User: How does this 65-residue minibinder sit on its target, a DUF4280 domain-containing protein from Bacillales?

Target: MQAGPIIVNDGAGGEQKSYVVAGAILSCSFGTQLNRLKIPMCHGVHLKDKAQLSIADYVPGVHIMPFGNCFSRLNPAVQNGQFDTEGLQKAPCVPQILSAWVGGKSDVLVEGEPALLSSCTNSCVFSGSIRIEDDGQELGGTSLGSSGSSNQSMMEY

Starting design: MEYILKPGEVKEDEFEQRSIYRVEYVGDEEELDLDDYDKYEMWPEKGKVKIKNLDSSNIRVTKIR

Backbone model:
Amino acid sequence: MQAGPIIVNDGAGGEQKSYVVAGAILSCSFGTQLNRLKIPMCHGVHLKDKAQLSIADYVPGVHIMPFGNCFSRLNPAVQNGQFDTEGLQKAPCVPQILSAWVGGKSDVLVEGEPALLSSCTNSCVFSGSIRIEDDGQELGGTSLGSSGSSNQSMMEY
Amino acid sequence: MEYILKPGEVKEDEFEQRSIYRVEYVGDEEELDLDDYDKYEMWPEKGKVKIKNLDSSNIRVTKIR
Repeated sequence: MQAGPIIVNDGAGGEQKSYVVAGAILSCSFGTQLNRLKIPMCHGVHLKDKAQLSIADYVPGVHIMPFGNCFSRLNPAVQNGQFDTEGLQKAPCVPQILSAWVGGKSDVLVEGEPALLSSCTNSCVFSGSIRIEDDGQELGGTSLGSSGSSNQSMMEY
Repeated sequence: MEYILKPGEVKEDEFEQRSIYRVEYVGDEEELDLDDYDKYEMWPEKGKVKIKNLDSSNIRVTKIR
């Protein structure tokens, strides 16, 4: 069942947590599109040939890519944005993320920072909840809408 | 599992963590990626994903994991 991703022993059972690598898929609760977690210069730590990430990999436009359009009413651009055919007001996502991911593996360090886990969360200033939808470890042969990223490596550099 | 969405059409599907979808134009079979957010939308909410075709051509959405 979990034969692929390297998982973390969470003790209680229920939800499993896994380490996150470059190419992970993220969502924002006010974003209209999924996107990827990227790293232009790896930390030098790999998990099954994929760059392992830490909670410090949260810089918008560098690590966390825009989530299509934003529809948060707290976003000033949205308040002046165009309406779609269903009446939803939106504007291009410009992520505003001010802090590291929450919930990293504090006893496993990647370049001195806790390893990023699939259970980690972050947030945008405009109140969007940012979640990791896929840890990236098994995305080698498939990808969401990307023809050039169907291979094992999801790193862009 | 596979959906074909006409221009403007919206579909909801069940979405679990680690779900993976392939999105492509029906005619050319050209694959769309996550940066094509002006062509389609795909965003999860409360255990579901909403997929909307924003383009003028039909798209095929295939759940592959």

Reply: The structures and binding outcomes here are all predictions, with no measurements behind them. The binder's strand from Tyr40 to Pro44 runs along target Thr32 to Leu34, held by backbone hydrogen bonds. Binder Arg18 and Arg65 pair with an acidic patch around target Asp134 and Glu138, while binder Lys50 and Lys52 pair with target Glu86.

User: The first trial is Leu34Pro. This binder loop leucine rests on target Leu34, Asn35 and Leu144. Is the variant a weaker or stronger partner?

Reply: Weaker, the prediction says. Proline touches only target Asn35, so lost hydrophobic contact is the likely cost. The starting design remains the current lead.

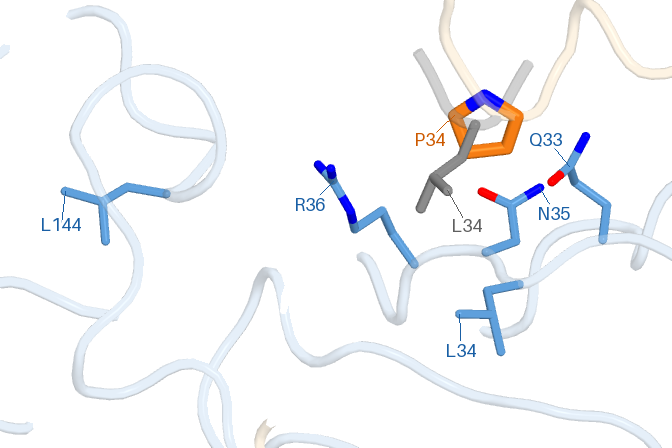
Binder Leu34Pro near target Leu34, Asn35 and Leu144, with the old side chain gray, the new one orange and target residues blue. Each close-up shows one of several predicted models, with close polar atoms joined by dashes; the discussion ignores those that don't recur across predictions.

User: Binder Met42 lies against target Leu34, and its backbone bonds to target Thr32, Gln33 and Leu34. Does Leu34Pro/Met42Phe sacrifice binding strength?

Reply: Yes, a great deal of predicted strength, and no reliable pose emerges. Phenylalanine may disturb the strand pairing, but it is never tried without the proline.

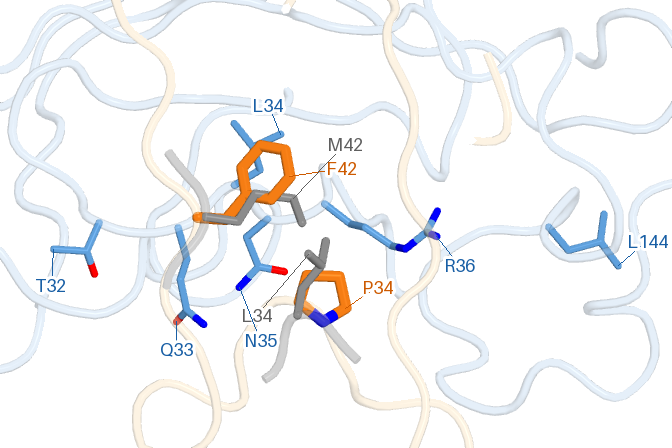
Binder Leu34Pro/Met42Phe beside target Thr32 to Arg36.

User: Predict the consequence of Leu34Phe, replacing the same leucine that meets target Leu34, Asn35 and Leu144.

Reply: Stronger engagement is expected, and this becomes the current lead. The pose shifts and the ring spreads over target Ile25 and Gln33 through Arg36. That broader contact plausibly outweighs losing binder Met42's hydrogen bond to target Gln33.

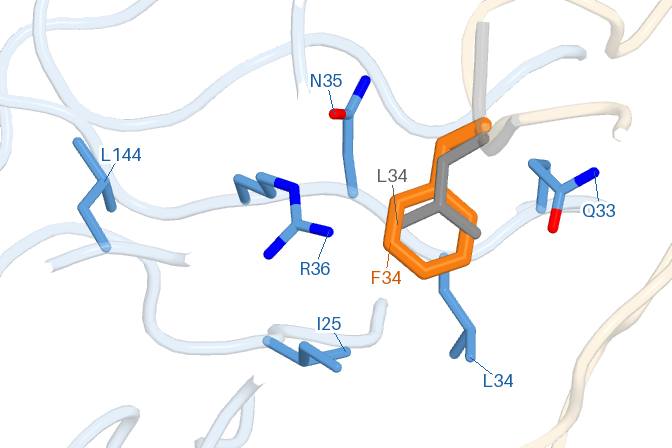
Binder Leu34Phe with target Ile25, Gln33 to Arg36, and Leu144.

User: Suppose Gly27Asp were present, in a binder loop with no steady target contact. Would this become a poorer binder?

Reply: No, about as good as before in the model. Aspartate makes no lasting contact either, and the mutation is not kept.

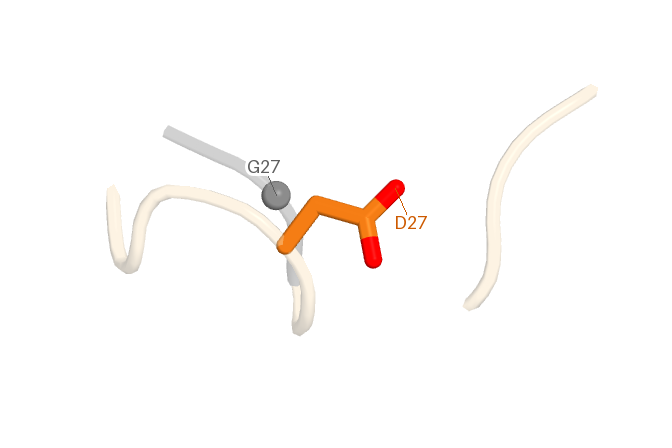
Binder Gly27Asp, with no target residue close enough to draw.

User: Binder Glu41 leans on target Thr32 and forms a salt bridge with target Lys90. What happens to binding with Glu41Thr?

Reply: Predicted binding gets much weaker, with no dependable pose. Threonine is short and neutral, so it presumably cannot replace the charge pair.

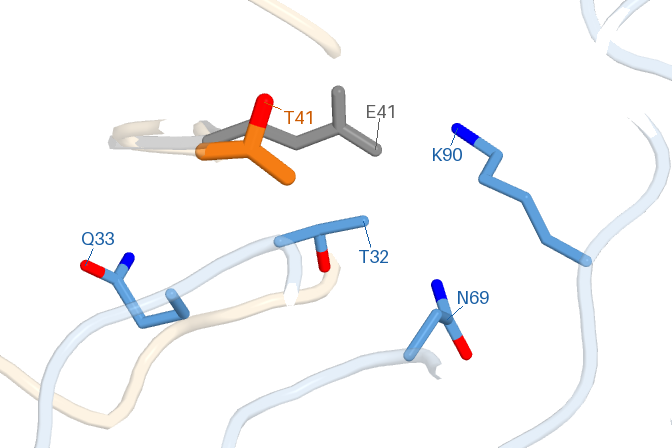
Binder Glu41Thr laid onto the earlier pose, near target Thr32 and Lys90.

User: Binder Phe34 covers target Ile25 and Gln33 through Arg36, and binder Lys52 hydrogen-bonds to target Thr85. Is Phe34Trp/Lys52Leu a weaker or stronger partner?

Reply: Far weaker, it appears from the model, which cannot place it convincingly. Tryptophan may be too bulky, and leucine's side chain cannot hydrogen-bond, but their effects cannot be separated.

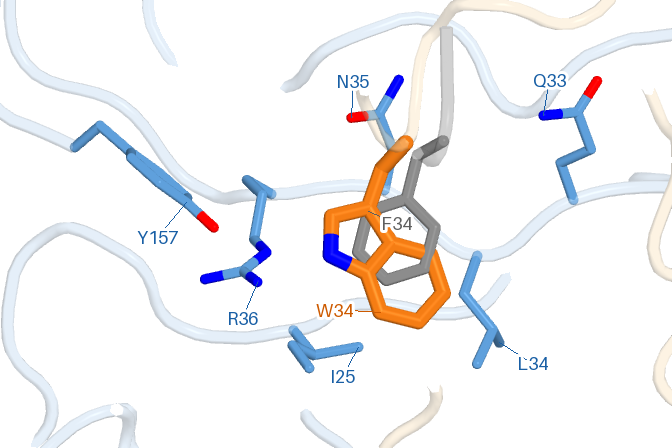
Binder Phe34Trp near target Ile25 and Gln33 to Arg36.

User: Binder Pro44, in the pairing strand, touches target Ser27 and Leu34. Does Pro44Ile sacrifice binding strength?

Reply: No, predicted strength improves, and Pro44Ile joins the current lead. Isoleucine contacts target Leu34 and Glu133. Binder Met42 regains its bond to target Gln33, though binder Lys52 loses its bond to target Thr85. A branched, strand-favoring side chain probably fits this spot better.

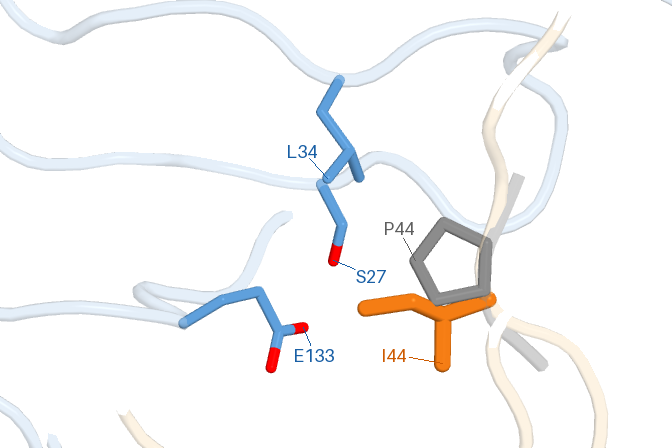
Binder Pro44Ile among target Ser27, Leu34 and Glu133.

User: Predict the consequence of Ile44Ala, replacing the isoleucine that sits against target Leu34 and Glu133.

Reply: Much weaker engagement is expected. Alanine only grazes target Glu133, and the pose moves. Binder Arg18 loses its backbone bond to target Glu133, and binder Arg65 its salt bridge to target Asp134. Bulk here seems to steady neighboring contacts.

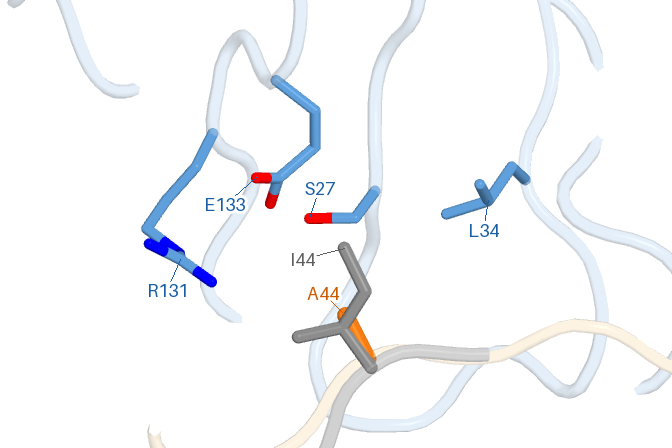
Binder Ile44Ala near target Ser27, Leu34 and Glu133.

User: Binder Arg18 touches target Pro5 and Asp134, pairs with Asp135 and shares a backbone bond with Glu133; binder Ile44 meets target Leu34 and Glu133. Suppose Arg18Ile/Ile44Phe were present. Would this become a poorer binder?

Reply: Yes, a far poorer one, by prediction. In a shifted pose, binder Phe44 reaches target Ser27, Leu34 and Glu133, but binder Ile18 merely brushes target Asp134. Losing the positive charge could explain it, though either mutation may contribute.

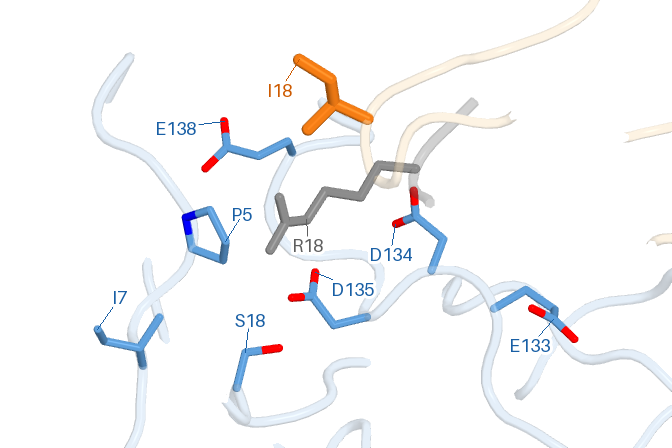
Binder Arg18Ile near target Pro5, Glu133, Asp134, Asp135 and Glu138.

User: What happens if we go with Glu41Ile, at the binder glutamate contacting target Thr32 and Lys90?

Reply: Modelled binding gets much weaker, and the pose is uncertain. As with threonine, a strand-favoring side chain apparently cannot make up for the missing salt bridge.

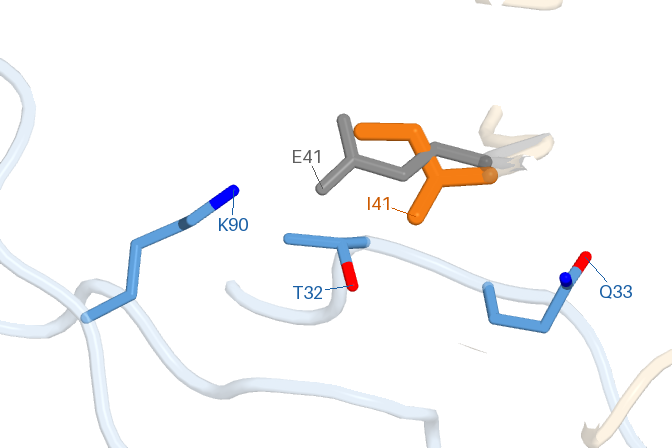
Binder Glu41Ile laid onto the earlier pose, near target Thr32, Gln33 and Lys90.

User: Binder Phe15 rests on target Glu133, and binder Trp43 on target Thr32. Is Phe15Tyr/Trp43Tyr a weaker or stronger partner?

Reply: Stronger, as computed, so both enter the current lead. Binder Tyr15 adds a hydrogen bond to target Glu133, and binder Tyr43 lies against target Gly31, Thr32 and Phe71. Binder Lys50 and Lys52 reconnect with target Glu86 and Thr85, respectively. These gains may outweigh binder Glu41 nearing the like-charged target Asp84 and binder Met42 losing its bond to target Gln33. Neither tyrosine can be credited alone.

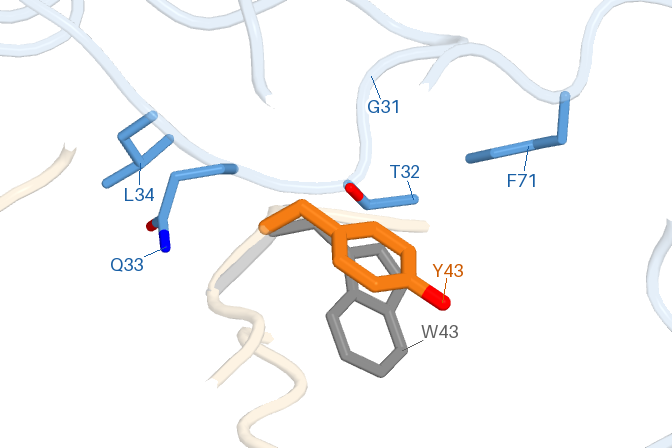
Binder Trp43Tyr near target Gly31, Thr32 and Phe71.

User: Does Phe34Glu sacrifice binding strength? The binder's ring covers target Ile25 and Gln33 through Arg36.

Reply: Yes, predicted strength drops. Glutamate touches target Asn35 and forms a salt bridge with Arg36, but leaves Ile25, Gln33 and Leu34. Nonpolar coverage seems worth more here than a charge pair.

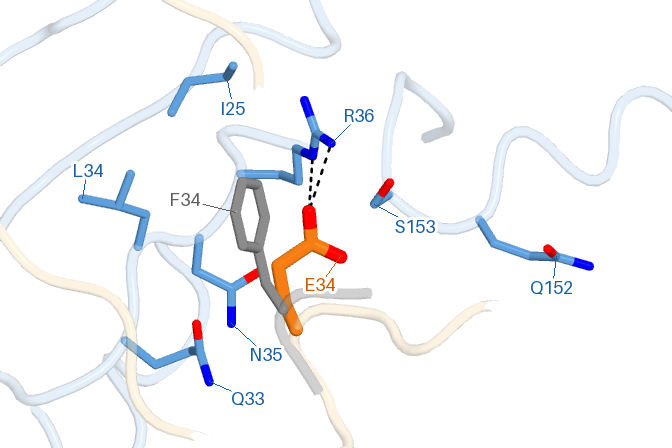
Binder Phe34Glu near target Ile25 and Gln33 to Arg36.

User: Predict the consequence of Glu29Gly/Ser57Lys, at binder loop positions without lasting target contacts.

Reply: Probably no change in predicted engagement. The pose shifts and binder Met42 bonds to target Gln33 again, but neither new residue settles against the target. The current lead stays.

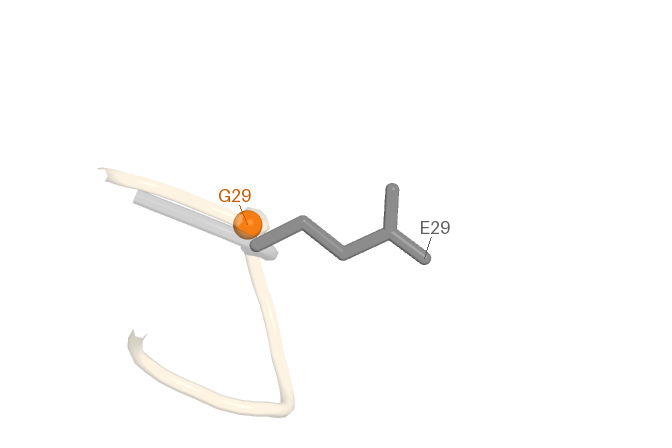
Binder Glu29Gly, with no target residue within drawing range.

User: Binder Arg18 now pairs with target Glu138 and keeps its backbone bond to Glu133. Suppose Arg18Leu were present. Would this become a poorer binder?

Reply: Yes, a much poorer one in the model. Leucine keeps the backbone bond and touches target Asp134, but the salt bridge goes and the pose shifts. Binder Met42 regaining its bond to target Gln33 does not compensate. The acidic patch seems to need the positive charge.

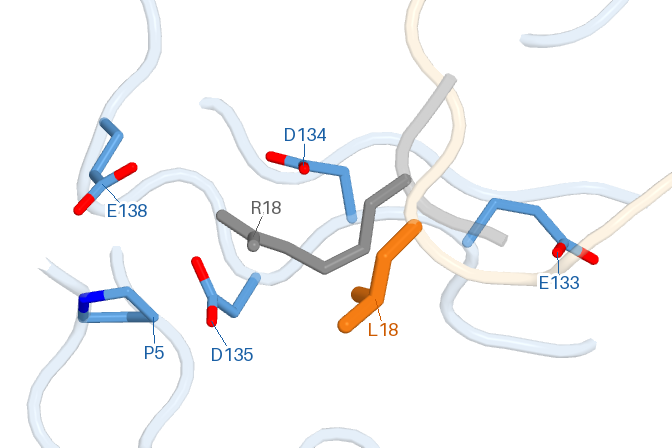
Binder Arg18Leu near target Glu133, Asp134 and Glu138.

User: Binder Tyr15 hydrogen-bonds to target Glu133, while binder Glu41 touches target Thr32 and pairs with Lys90, close to Asp84. What happens with Tyr15Lys/Glu41Arg?

Reply: Predicted binding falls sharply, with no trustworthy pose. Arginine could repel target Lys90, consistent with the other replacements of this glutamate, but losing the tyrosine may also matter.

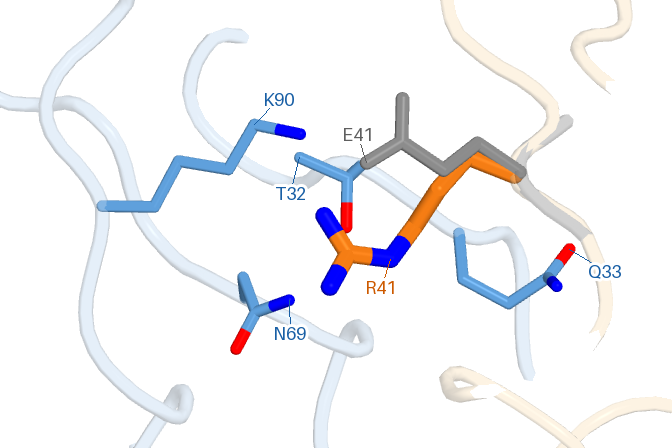
Binder Glu41Arg laid onto the earlier pose, near target Thr32 and Lys90.

User: Binder Ile44 contacts target Leu34 and Glu133. Is the Ile44Met variant a weaker or stronger partner?

Reply: Weaker, the model suggests, even though binder Met42 recovers its bond to target Gln33. Methionine only skims target Ser27, Leu34 and Glu133. Its flexible chain probably fills the space less snugly than isoleucine.

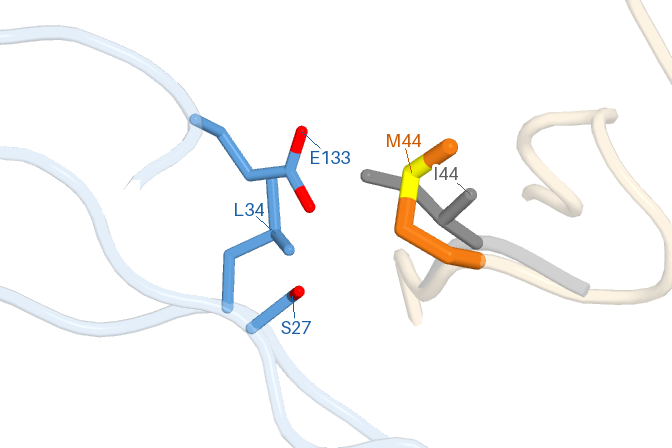
Binder Ile44Met among target Ser27, Leu34 and Glu133.

User: Binder Ile64 is a strand residue with no steady target contact. Does Ile64Ala sacrifice binding strength?

Reply: No, predicted strength is about preserved. Alanine also stays off the target, and a new contact between binder Glu31 and target Ser153 brings no clear benefit. The mutation is not kept.

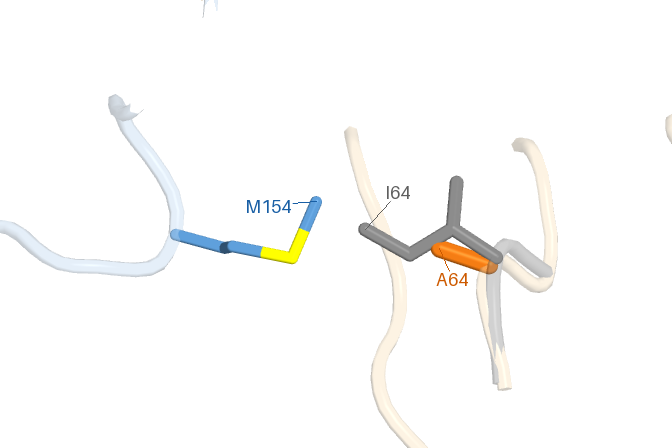
Binder Ile64Ala near target Met154.

User: Which design comes out best overall?

Reply: The one carrying Phe15Tyr/Leu34Phe/Trp43Tyr/Pro44Ile. It is predicted to bind far better than the start, with a confidently modelled interface.

Final design: MEYILKPGEVKEDEYEQRSIYRVEYVGDEEELDFDDYDKYEMYIEKGKVKIKNLDSSNIRVTKIR

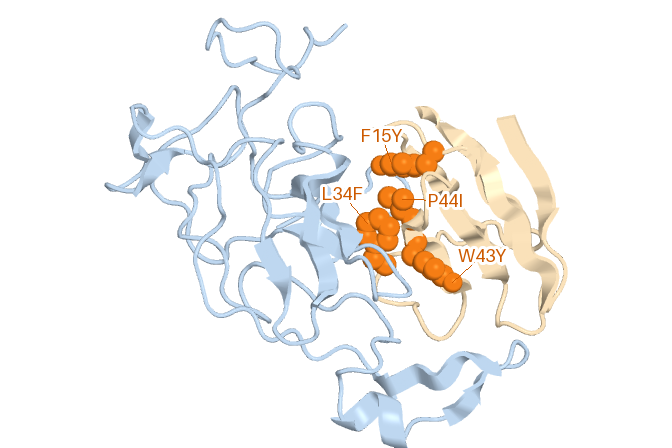
The whole final complex, target pale blue and binder pale orange, with side chains that differ from the start as orange spheres.

User: What does this target want from a binder?

Reply: The predictions favor a strand paired with target Thr32 to Leu34 through binder Met42's backbone, flanked by well-fitted nonpolar side chains. That means phenylalanine at binder position 34, covering target Ile25 and Gln33 through Arg36, and isoleucine at 44, against target Leu34 and Glu133. They also favor charge pairs: binder Glu41 with target Lys90, and binder Arg18 with the acidic patch around target Glu138. Tyrosines at binder 15 and 43 help as a pair. Binder Lys50, Lys52 and Arg65 supply further salt bridges, though none is tested alone.

The predictions argue against removing the charge at binder 18 or 41, placing proline or glutamate at 34, and using alanine or methionine at 44. The mutations tried at binder 27, 29, 57 and 64, which lack steady target contact, make little computed difference.